# Fitting an antibody Fv to an HMA domain

A surface that mixes greasy side chains, charges and exposed backbone poses a chemical problem: a binder must cover the nonpolar parts without stranding polar groups away from water. Here that surface belonged to an HMA domain-containing protein from Pseudobdellovibrionaceae. All structures and binding changes below were computed, not observed.

Target sequence: MKSVLIALTIFSSAAFAETTTFTVEGMHCSGCKHMISEKVCKNEKLTADIESCNVSITNMKKQTGKVVLVSKKDKKIDLAEAKKSISAAGEEYKVTKEETK

Starting Fv: VH: DVQLQESGPSLVKPSQTLSLTCSVTGDFDVESFWSWIRKFPGNRLEYMGYVDHEGDSLYNPSLKSRISITRDTSKNQYYLDLNSVTTEDTATYYCANLEEFYWGQGTLVTVSA VL: DIVLTQSPATLSVTPGNSVSLSCRASQSLSDLLHWYQQKSHESPRLLIKYASTLHSGIPSRFRGRGRGTRFRLSINSVETEDFGMYFCQQDMSPPITFGGGTKLEIK

Predicted structure:
Amino acid sequence: MKSVLIALTIFSSAAFAETTTFTVEGMHCSGCKHMISEKVCKNEKLTADIESCNVSITNMKKQTGKVVLVSKKDKKIDLAEAKKSISAAGEEYKVTKEETK
Amino acid sequence: DVQLQESGPSLVKPSQTLSLTCSVTGDFDVESFWSWIRKFPGNRLEYMGYVDHEGDSLYNPSLKSRISITRDTSKNQYYLDLNSVTTEDTATYYCANLEEFYWGQGTLVTVSA
Amino acid sequence: DIVLTQSPATLSVTPGNSVSLSCRASQSLSDLLHWYQQKSHESPRLLIKYASTLHSGIPSRFRGRGRGTRFRLSINSVETEDFGMYFCQQDMSPPITFGGGTKLEIK
């Protein structure tokens, strides 16, 4: 007579991807989108964890735009590095809001 | 794909307002900026300004007192009005999206008495 | 306004030879410089975006290089369809400005 313990199977049943949106001020020109995208979306410290990276200007007259990062499933994006990269694209770029879902 | 088509008169008299329409079709980003550019005889290009998806406009300072760029989003149409034209405003006028590098075919407007 | 100075104004070349066109900016553009070709009665055609990125569908004989204030467009082995006007454009600082153009013509 052998007792067989039923092993508790650990399921990784939910892959979770996070979406972080940074509101950025100082985006005064069409080229600002490209400058920020080069520093953030091609940053090797970030790209391993990013599924998508989108930079857009929401209002050029008000000089506002967004950086939207979607993580790969079960990955966390280094948000401090992301903000550092935005600032590195130009002294005028200022993150004024950060929202992660 | 995105297509841009300029339309309007080909001949305008001095002191009148030049009015052009840019009609946009295809699968474009709703947050796009729509620009007007003109090319003078002698091949000089001048950026005139844009209107954005919120209806805000920005103009080249050289044209600020004479220019209006507006839109009708229900028709996907973008309008150029240039007041008080002179013969120096004779040019080929283009509408464009300079974020994605789409250009219309251009329309020649001659300003002549 | 940022002034873009293109040189030469006219460049005569025999098909098969290679050429290089210059665009110089009055202040740094980083890589925010684009190159267009325009033939008679046609719209500007994007060739190179962001100084060095070849646009989709453009032949590889076109090459852009440069950063800051000095930019060049090279055409390896010019073909008969390459004759026409060439413009540089910046979008670093409003208003957007264009160079005065280089006319590429048959020698």

HC and LC denote the binder's heavy and light chains, each numbered sequentially. In the starting model, the HC lay against a target strand and loop spanning Ile57 to Lys61, while the LC met the helix spanning Ser30 to Met35. Each mutant was built from, and compared with, the best design so far, called the template.

## 1. LC D91Y/P94H

LC D91Y/P94H was predicted to bind far worse than the template. LC Asp91, in CDR-L3, had hydrogen-bonded to target Ser30 and paired backbones with Gly31, whereas LC Pro94 only grazed target His28 and Cys29. The mutant could not be placed reliably. An aromatic ring may have crowded the close approach to the helix.

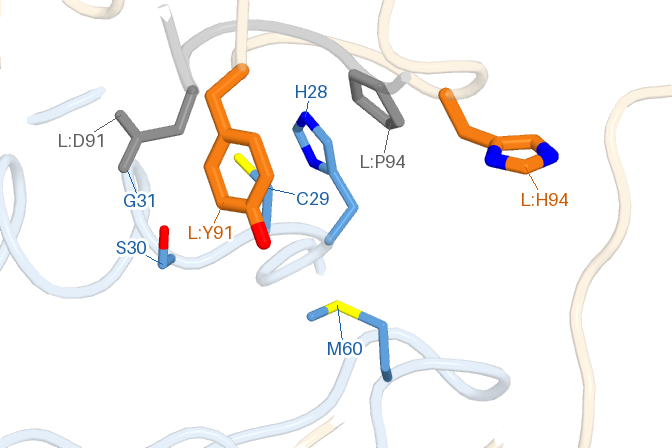
LC D91Y/P94H near target His28 to Gly31 and Met60, with old side chains gray, new ones orange and target residues blue. The close-ups each come from a single predicted structure, whose polar contacts are dashed; the text counts only contacts that most of the models share.

## 2. HC F33V/D56H, LC Y50Q/D91F

Given HC F33V/D56H and LC Y50Q/D91F, the model expected greatly diminished binding. HC Phe33 had packed against target Ile57 and Met60, HC Asp56 had hydrogen-bonded to Asn59, and LC Tyr50 had rested on His34. With these and LC Asp91 all replaced, no dependable complex emerged, and no single replacement could be blamed.

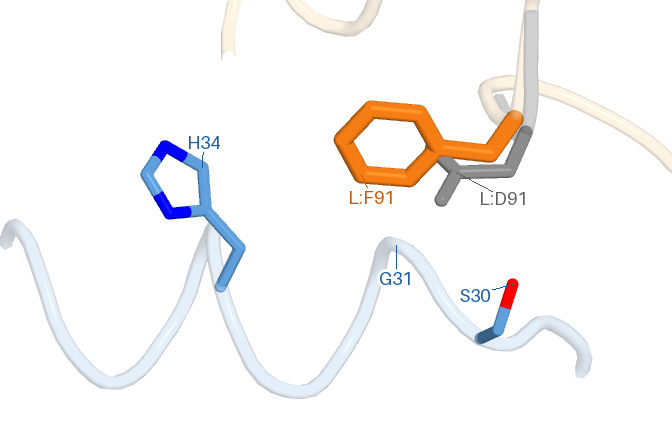
LC D91F, laid onto the earlier design's pose, beside target Ser30, Gly31 and His34.

## 3. HC F33Y, LC D91S

With HC F33Y and LC D91S, binding was expected to decrease relative to the template. Both were modest changes, adding a hydroxyl to the CDR-H1 ring beside target Ile57 and Met60 and shortening the partner of target Ser30. The pose was nevertheless uncertain, so contacts could not explain the decline.

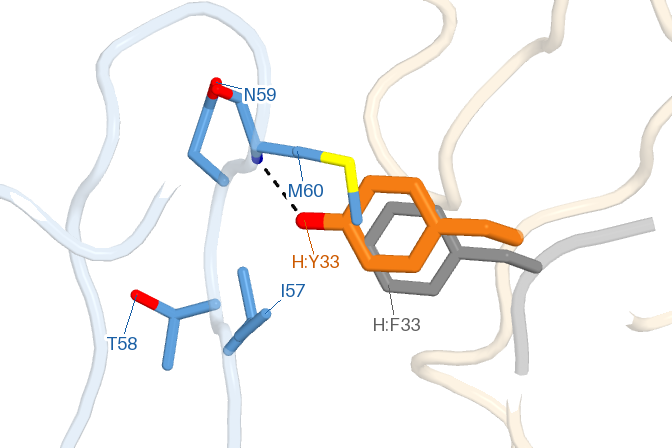
HC F33Y beside target Ile57 to Met60.

## 4. HC F33M/Y50D

For HC F33M/Y50D, predicted binding was roughly steady. HC Met33 kept the packing on target Ile57 and Met60 and also reached Ser30, but HC Asp50 largely gave up the tyrosine's contact with Met60. HC Leu58 now packed on that methionine and HC Asp52 hydrogen-bonded to its backbone, perhaps compensating. The template was retained.

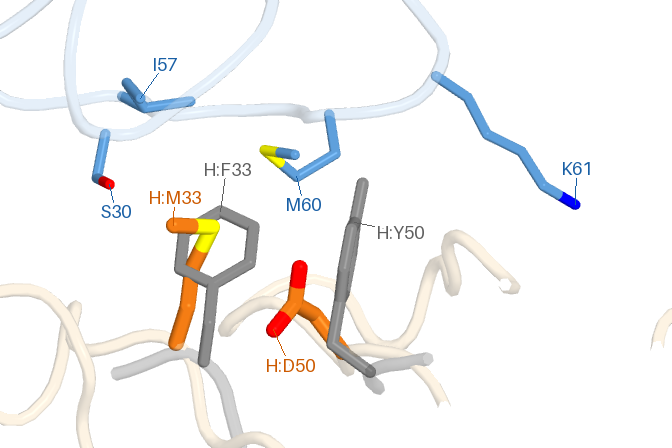
HC F33M/Y50D with target Ser30, Ile57, Met60 and Lys61.

## 5. HC D52Y/S57P, LC D31G/I96R

Engineered into the template, HC D52Y/S57P and LC D31G/I96R greatly loosened predicted binding, leaving no credible pose. HC Ser57 had made a backbone hydrogen bond to target Lys61, which proline, lacking an amide hydrogen, might have disturbed. Glycine removed the LC Asp31 side chain that bonded to target His34. The other replacements put bulk where contact had been slight.

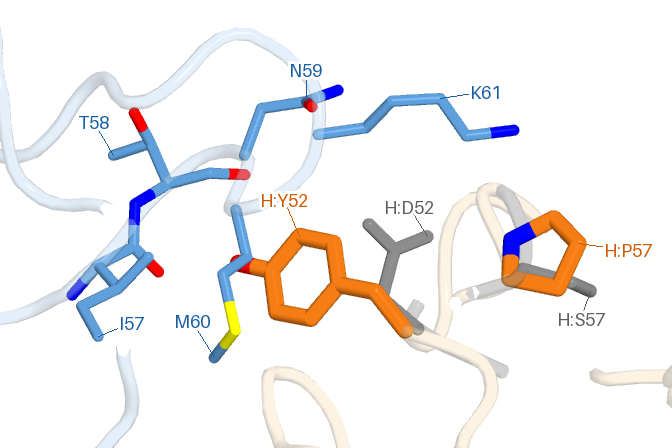
HC D52Y/S57P, laid onto the earlier design's pose, beside target Ile57 to Lys61.

## 6. LC Y50D/D91S

LC Y50D/D91S scored far worse than the template in predicted binding. It exchanged the CDR-L2 ring on target His34 for a small acid and altered the partner of target Ser30. Losing the ring plausibly mattered, although the complex was too uncertain to show this.

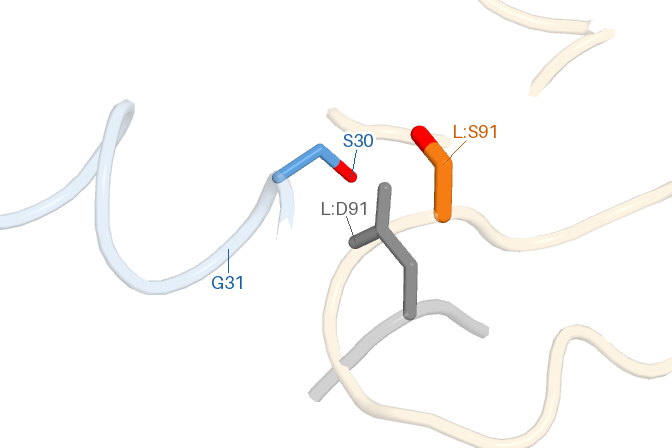
LC D91S beside target Ser30 and Gly31.

## 7. HC L58Y/E99M, LC S30Y/M92R

Given HC L58Y/E99M and LC S30Y/M92R, the model expected improved binding. LC Met92 had only brushed target His28 and Cys29; arginine, long and positively charged, hydrogen-bonded to His28 and formed a salt bridge with target Glu92. LC Tyr30 packed on target Met35, which serine had scarcely reached.

HC Met99 traded the glutamate's salt bridge with target Lys33 for packing on Ser30, while HC position 58 made no steady contact before or after. The new LC contacts offered a likely explanation, though no replacement was isolated. This mutant became the template.

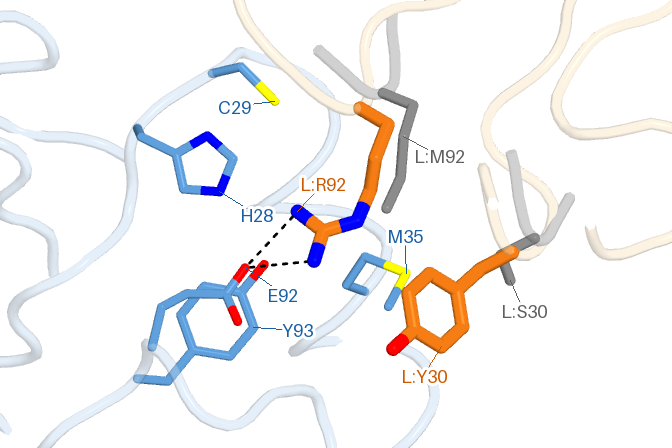
LC S30Y/M92R with target His28, Cys29, Met35, Glu92 and Tyr93.

## 8. HC Y50I/L98F

With HC Y50I/L98F, binding was expected to stay about level. Isoleucine packed on target Met60 as tyrosine had, and HC Phe98, like leucine, merely skimmed target Ser30. HC Glu54 lost its hydrogen bond to target Asn59, but HC Asp56 packed on that residue and HC Asp52 bonded to the Met60 backbone. Neither replacement was kept.

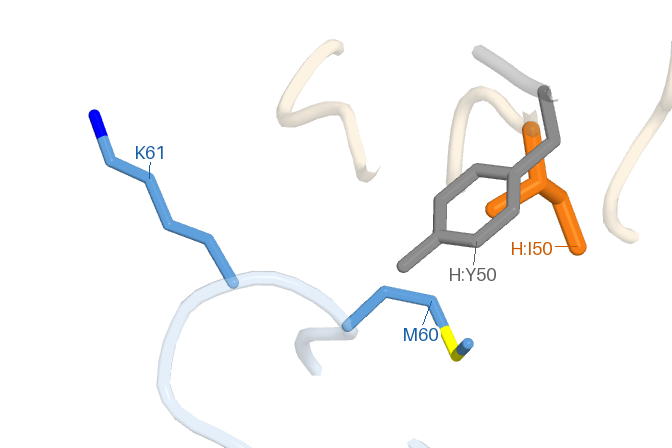
HC Y50I beside target Met60 and Lys61.

## 9. HC H53E, LC D31Q/L32W/Y50N

For HC H53E with LC D31Q/L32W/Y50N, predicted binding was much lower. HC His53 had packed on target Thr58 and bonded to its backbone. LC Leu32 had nestled against target Gly31, His34 and Met35, with LC Asp31 and Tyr50 also holding His34. Rebuilding this cluster may have spoiled its fit, as no convincing pose remained.

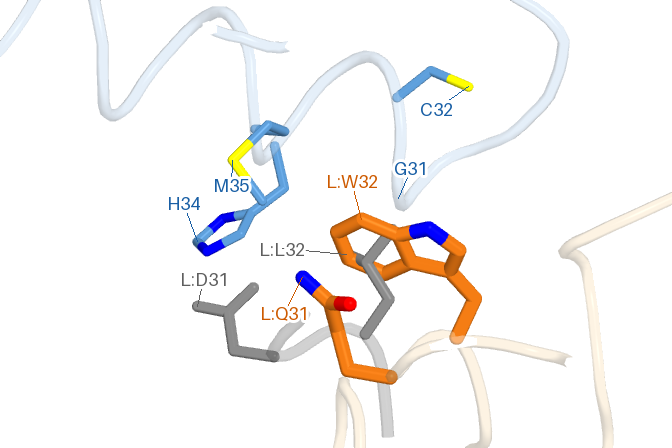
LC D31Q/L32W beside target Gly31, Cys32, His34 and Met35.

## 10. HC F33Y, LC Y30F/D31N/L32F

Introduced into the template, HC F33Y and LC Y30F/D31N/L32F sharply weakened predicted binding, and the docking became unreliable. Although each replacement looked conservative, together they altered the ring on target Met60 and the CDR-L1 stretch covering Gly31, His34 and Met35. Phenylalanine may have fitted poorly where the branched leucine had sat.

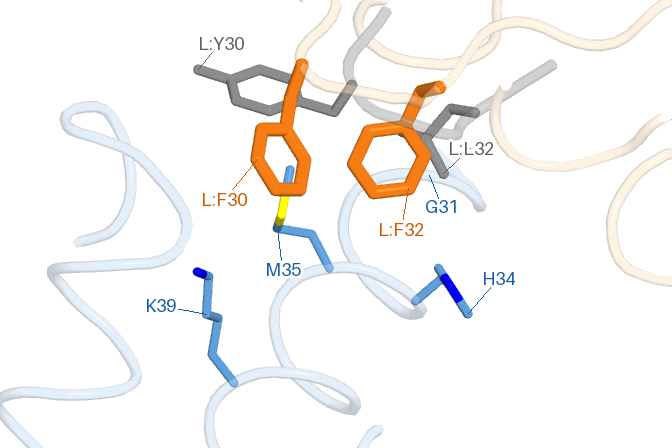
LC Y30F/L32F with target Gly31, His34, Met35 and Lys39.

## 11. LC Y30M/D91Q

LC Y30M/D91Q was predicted to bind worse than the template. LC Met30 still packed on target Met35. LC Gln91 hydrogen-bonded to and packed on target Ser30, but the backbone bond to Gly31 disappeared. The longer side chain may have held the backbones apart, though losing the tyrosine could also have contributed.

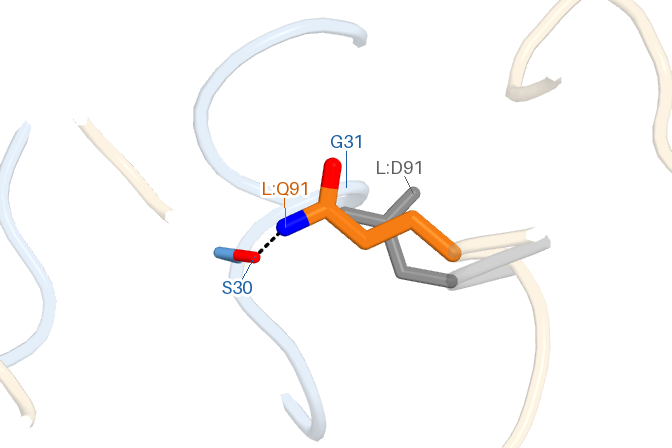
LC D91Q beside target Ser30 and Gly31.

## 12. HC E54G/S57T, LC L32G/P94V

Given HC E54G/S57T and LC L32G/P94V, the model expected much poorer binding and found no trustworthy arrangement. The glycines deleted the HC Glu54 side chain that bonded to target Asn59 and the leucine on the target helix, and probably made both loops more flexible. LC Pro94 had packed on target His28, while HC Ser57 had only grazed Lys61.

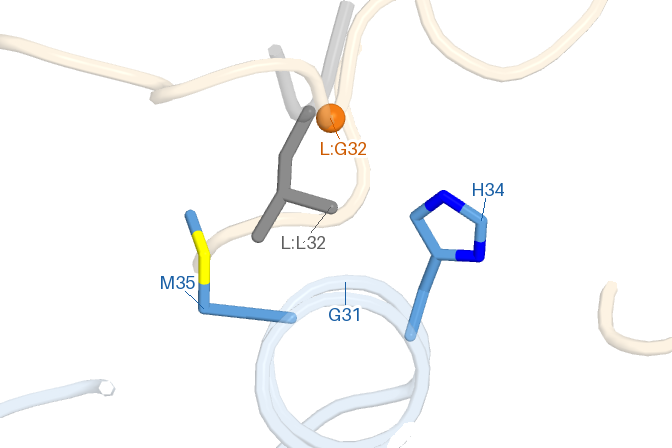
LC L32G beside target Gly31, His34 and Met35.

## 13. LC L32S/Y50Q

With LC L32S/Y50Q, binding was expected to fall far below the template's. Both original side chains had packed on target His34, and the leucine also covered Gly31 and Met35. Polar substitutes presumably could not supply that nonpolar surface, but the model settled on no clear pose.

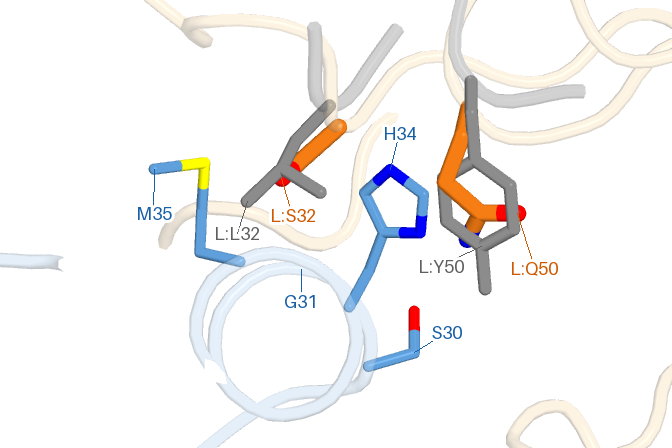
LC L32S/Y50Q with target Ser30, Gly31, His34 and Met35.

## 14. LC D31E/I96P

For LC D31E/I96P, predicted binding was essentially unchanged. LC Glu31 preserved the hydrogen bond to target His34 and added packing, but like aspartate it lay near the similarly charged target Glu38. LC Pro96 lost only a marginal contact with target Ser30. The template stood.

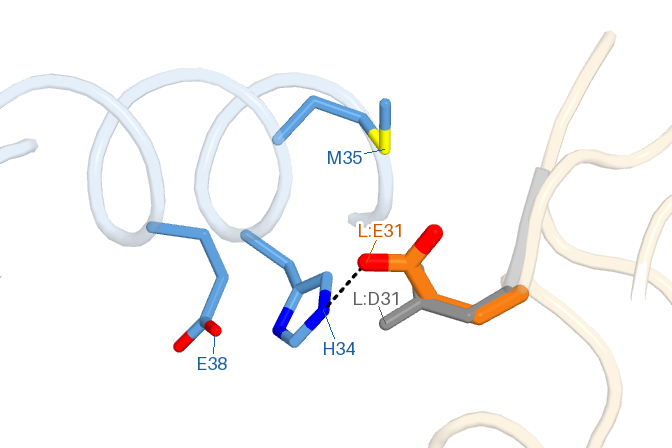
LC D31E beside target His34, Met35 and Glu38.

## 15. HC E31V, LC L32S

Built into the template, HC E31V and LC L32S greatly reduced predicted binding and left the pose unresolved. HC Glu31 had hardly touched target Ser56, so suspicion fell on the loss of LC Leu32 from the helix. Larger and smaller substitutes there had all accompanied steep declines, though always alongside other replacements.

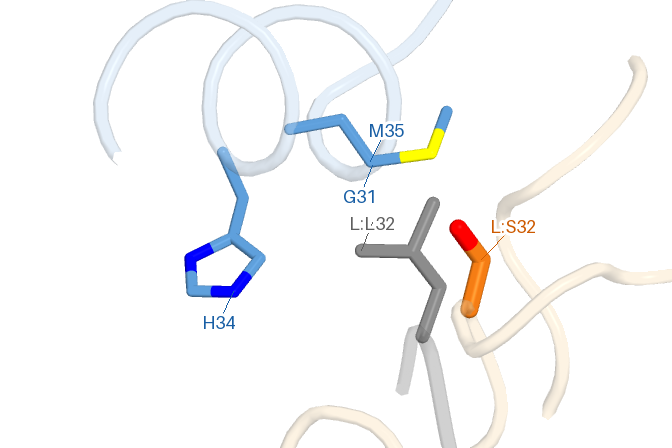
LC L32S beside target Gly31, His34 and Met35.

## 16. HC E31Y, LC P94S

HC E31Y with LC P94S was predicted to bind better than the template. Tyrosine spread its ring over target Ser56 and Thr58, a strand surface that glutamate had left mostly unused. LC Ser94 gave up the proline's packing on target His28, so the tyrosine seemed the likelier source of the gain. HC Ser57 also regained its backbone bond to target Lys61, and HC Met99 packed on Lys33. Both replacements entered the template.

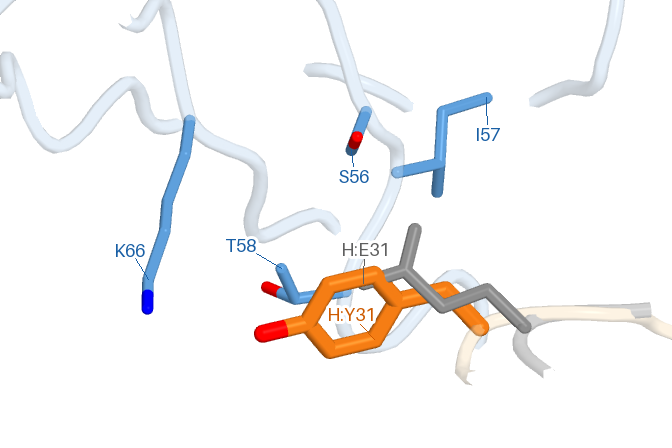
HC E31Y with target Ser56, Ile57, Thr58 and Lys66.

## 17. HC F33Y, LC D91S

Given HC F33Y and LC D91S, the model expected improved binding. In this template HC Phe33 had packed only on target Met60. Tyrosine packed on Ile57 too and hydrogen-bonded to the backbone of Ile57, Asn59 and Met60, as its added hydroxyl allowed. LC Ser91 lost the bond to target Ser30 but kept the backbone pairing with Gly31. HC Tyr50 gained a bond to the target Lys61 backbone, while HC Met99 left Lys33.

The same pair had fared worse in mutant 3, so its value apparently depended on the intervening replacements, which may have steadied the pose. This time it was kept.

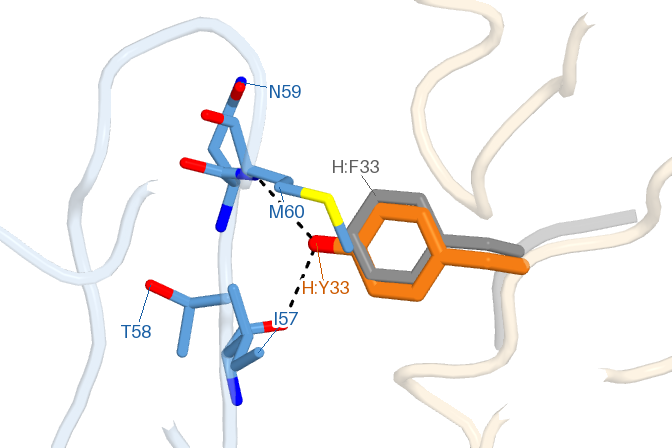
HC F33Y beside target Ile57 to Met60.

## The resulting design

Mutant 17 was the best overall, with a confidently modelled interface and far better predicted binding than the start. It carried HC E31Y/F33Y/L58Y/E99M and LC S30Y/D91S/M92R/P94S.

Final Fv: VH: DVQLQESGPSLVKPSQTLSLTCSVTGDFDVYSYWSWIRKFPGNRLEYMGYVDHEGDSYYNPSLKSRISITRDTSKNQYYLDLNSVTTEDTATYYCANLMEFYWGQGTLVTVSA VL: DIVLTQSPATLSVTPGNSVSLSCRASQSLYDLLHWYQQKSHESPRLLIKYASTLHSGIPSRFRGRGRGTRFRLSINSVETEDFGMYFCQQSRSSPITFGGGTKLEIK

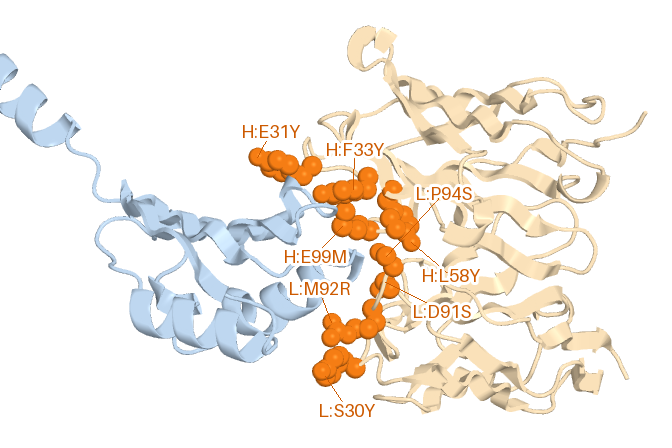
The final complex, with the target pale blue, the binder pale orange and side chains that differ from the start as orange spheres.

## What the target asked of a binder

Along the target strand and loop, the predictions favored tyrosines that both packed and hydrogen-bonded: HC Tyr31 on Ser56, Thr58 and Lys66, HC Tyr33 on Ile57 to Met60, and HC Tyr50 on Met60 and the Lys61 backbone. HC Glu54 and Asp56 supplied polar partners for target Asn59, and HC Ser57 bonded through its backbone to Lys61.

At the target helix, they favored LC Leu32 against Gly31, His34 and Met35, flanked by aromatic LC Tyr30 and Tyr50, with an acid at LC 31 for His34. A small residue at LC 91 preserved the backbone bond to Gly31. HC Met99 packed on target Ser30 and Ile57, while complementary charges paired LC Arg92 with target Glu92 and HC Glu100 with target Lys33.

The predictions disfavored mutants that enlarged LC 91, replaced LC Leu32 or removed the LC Tyr50 ring, although none of these changes was tested alone. They favored keeping that core while extending weakly engaged positions toward nearby target surface.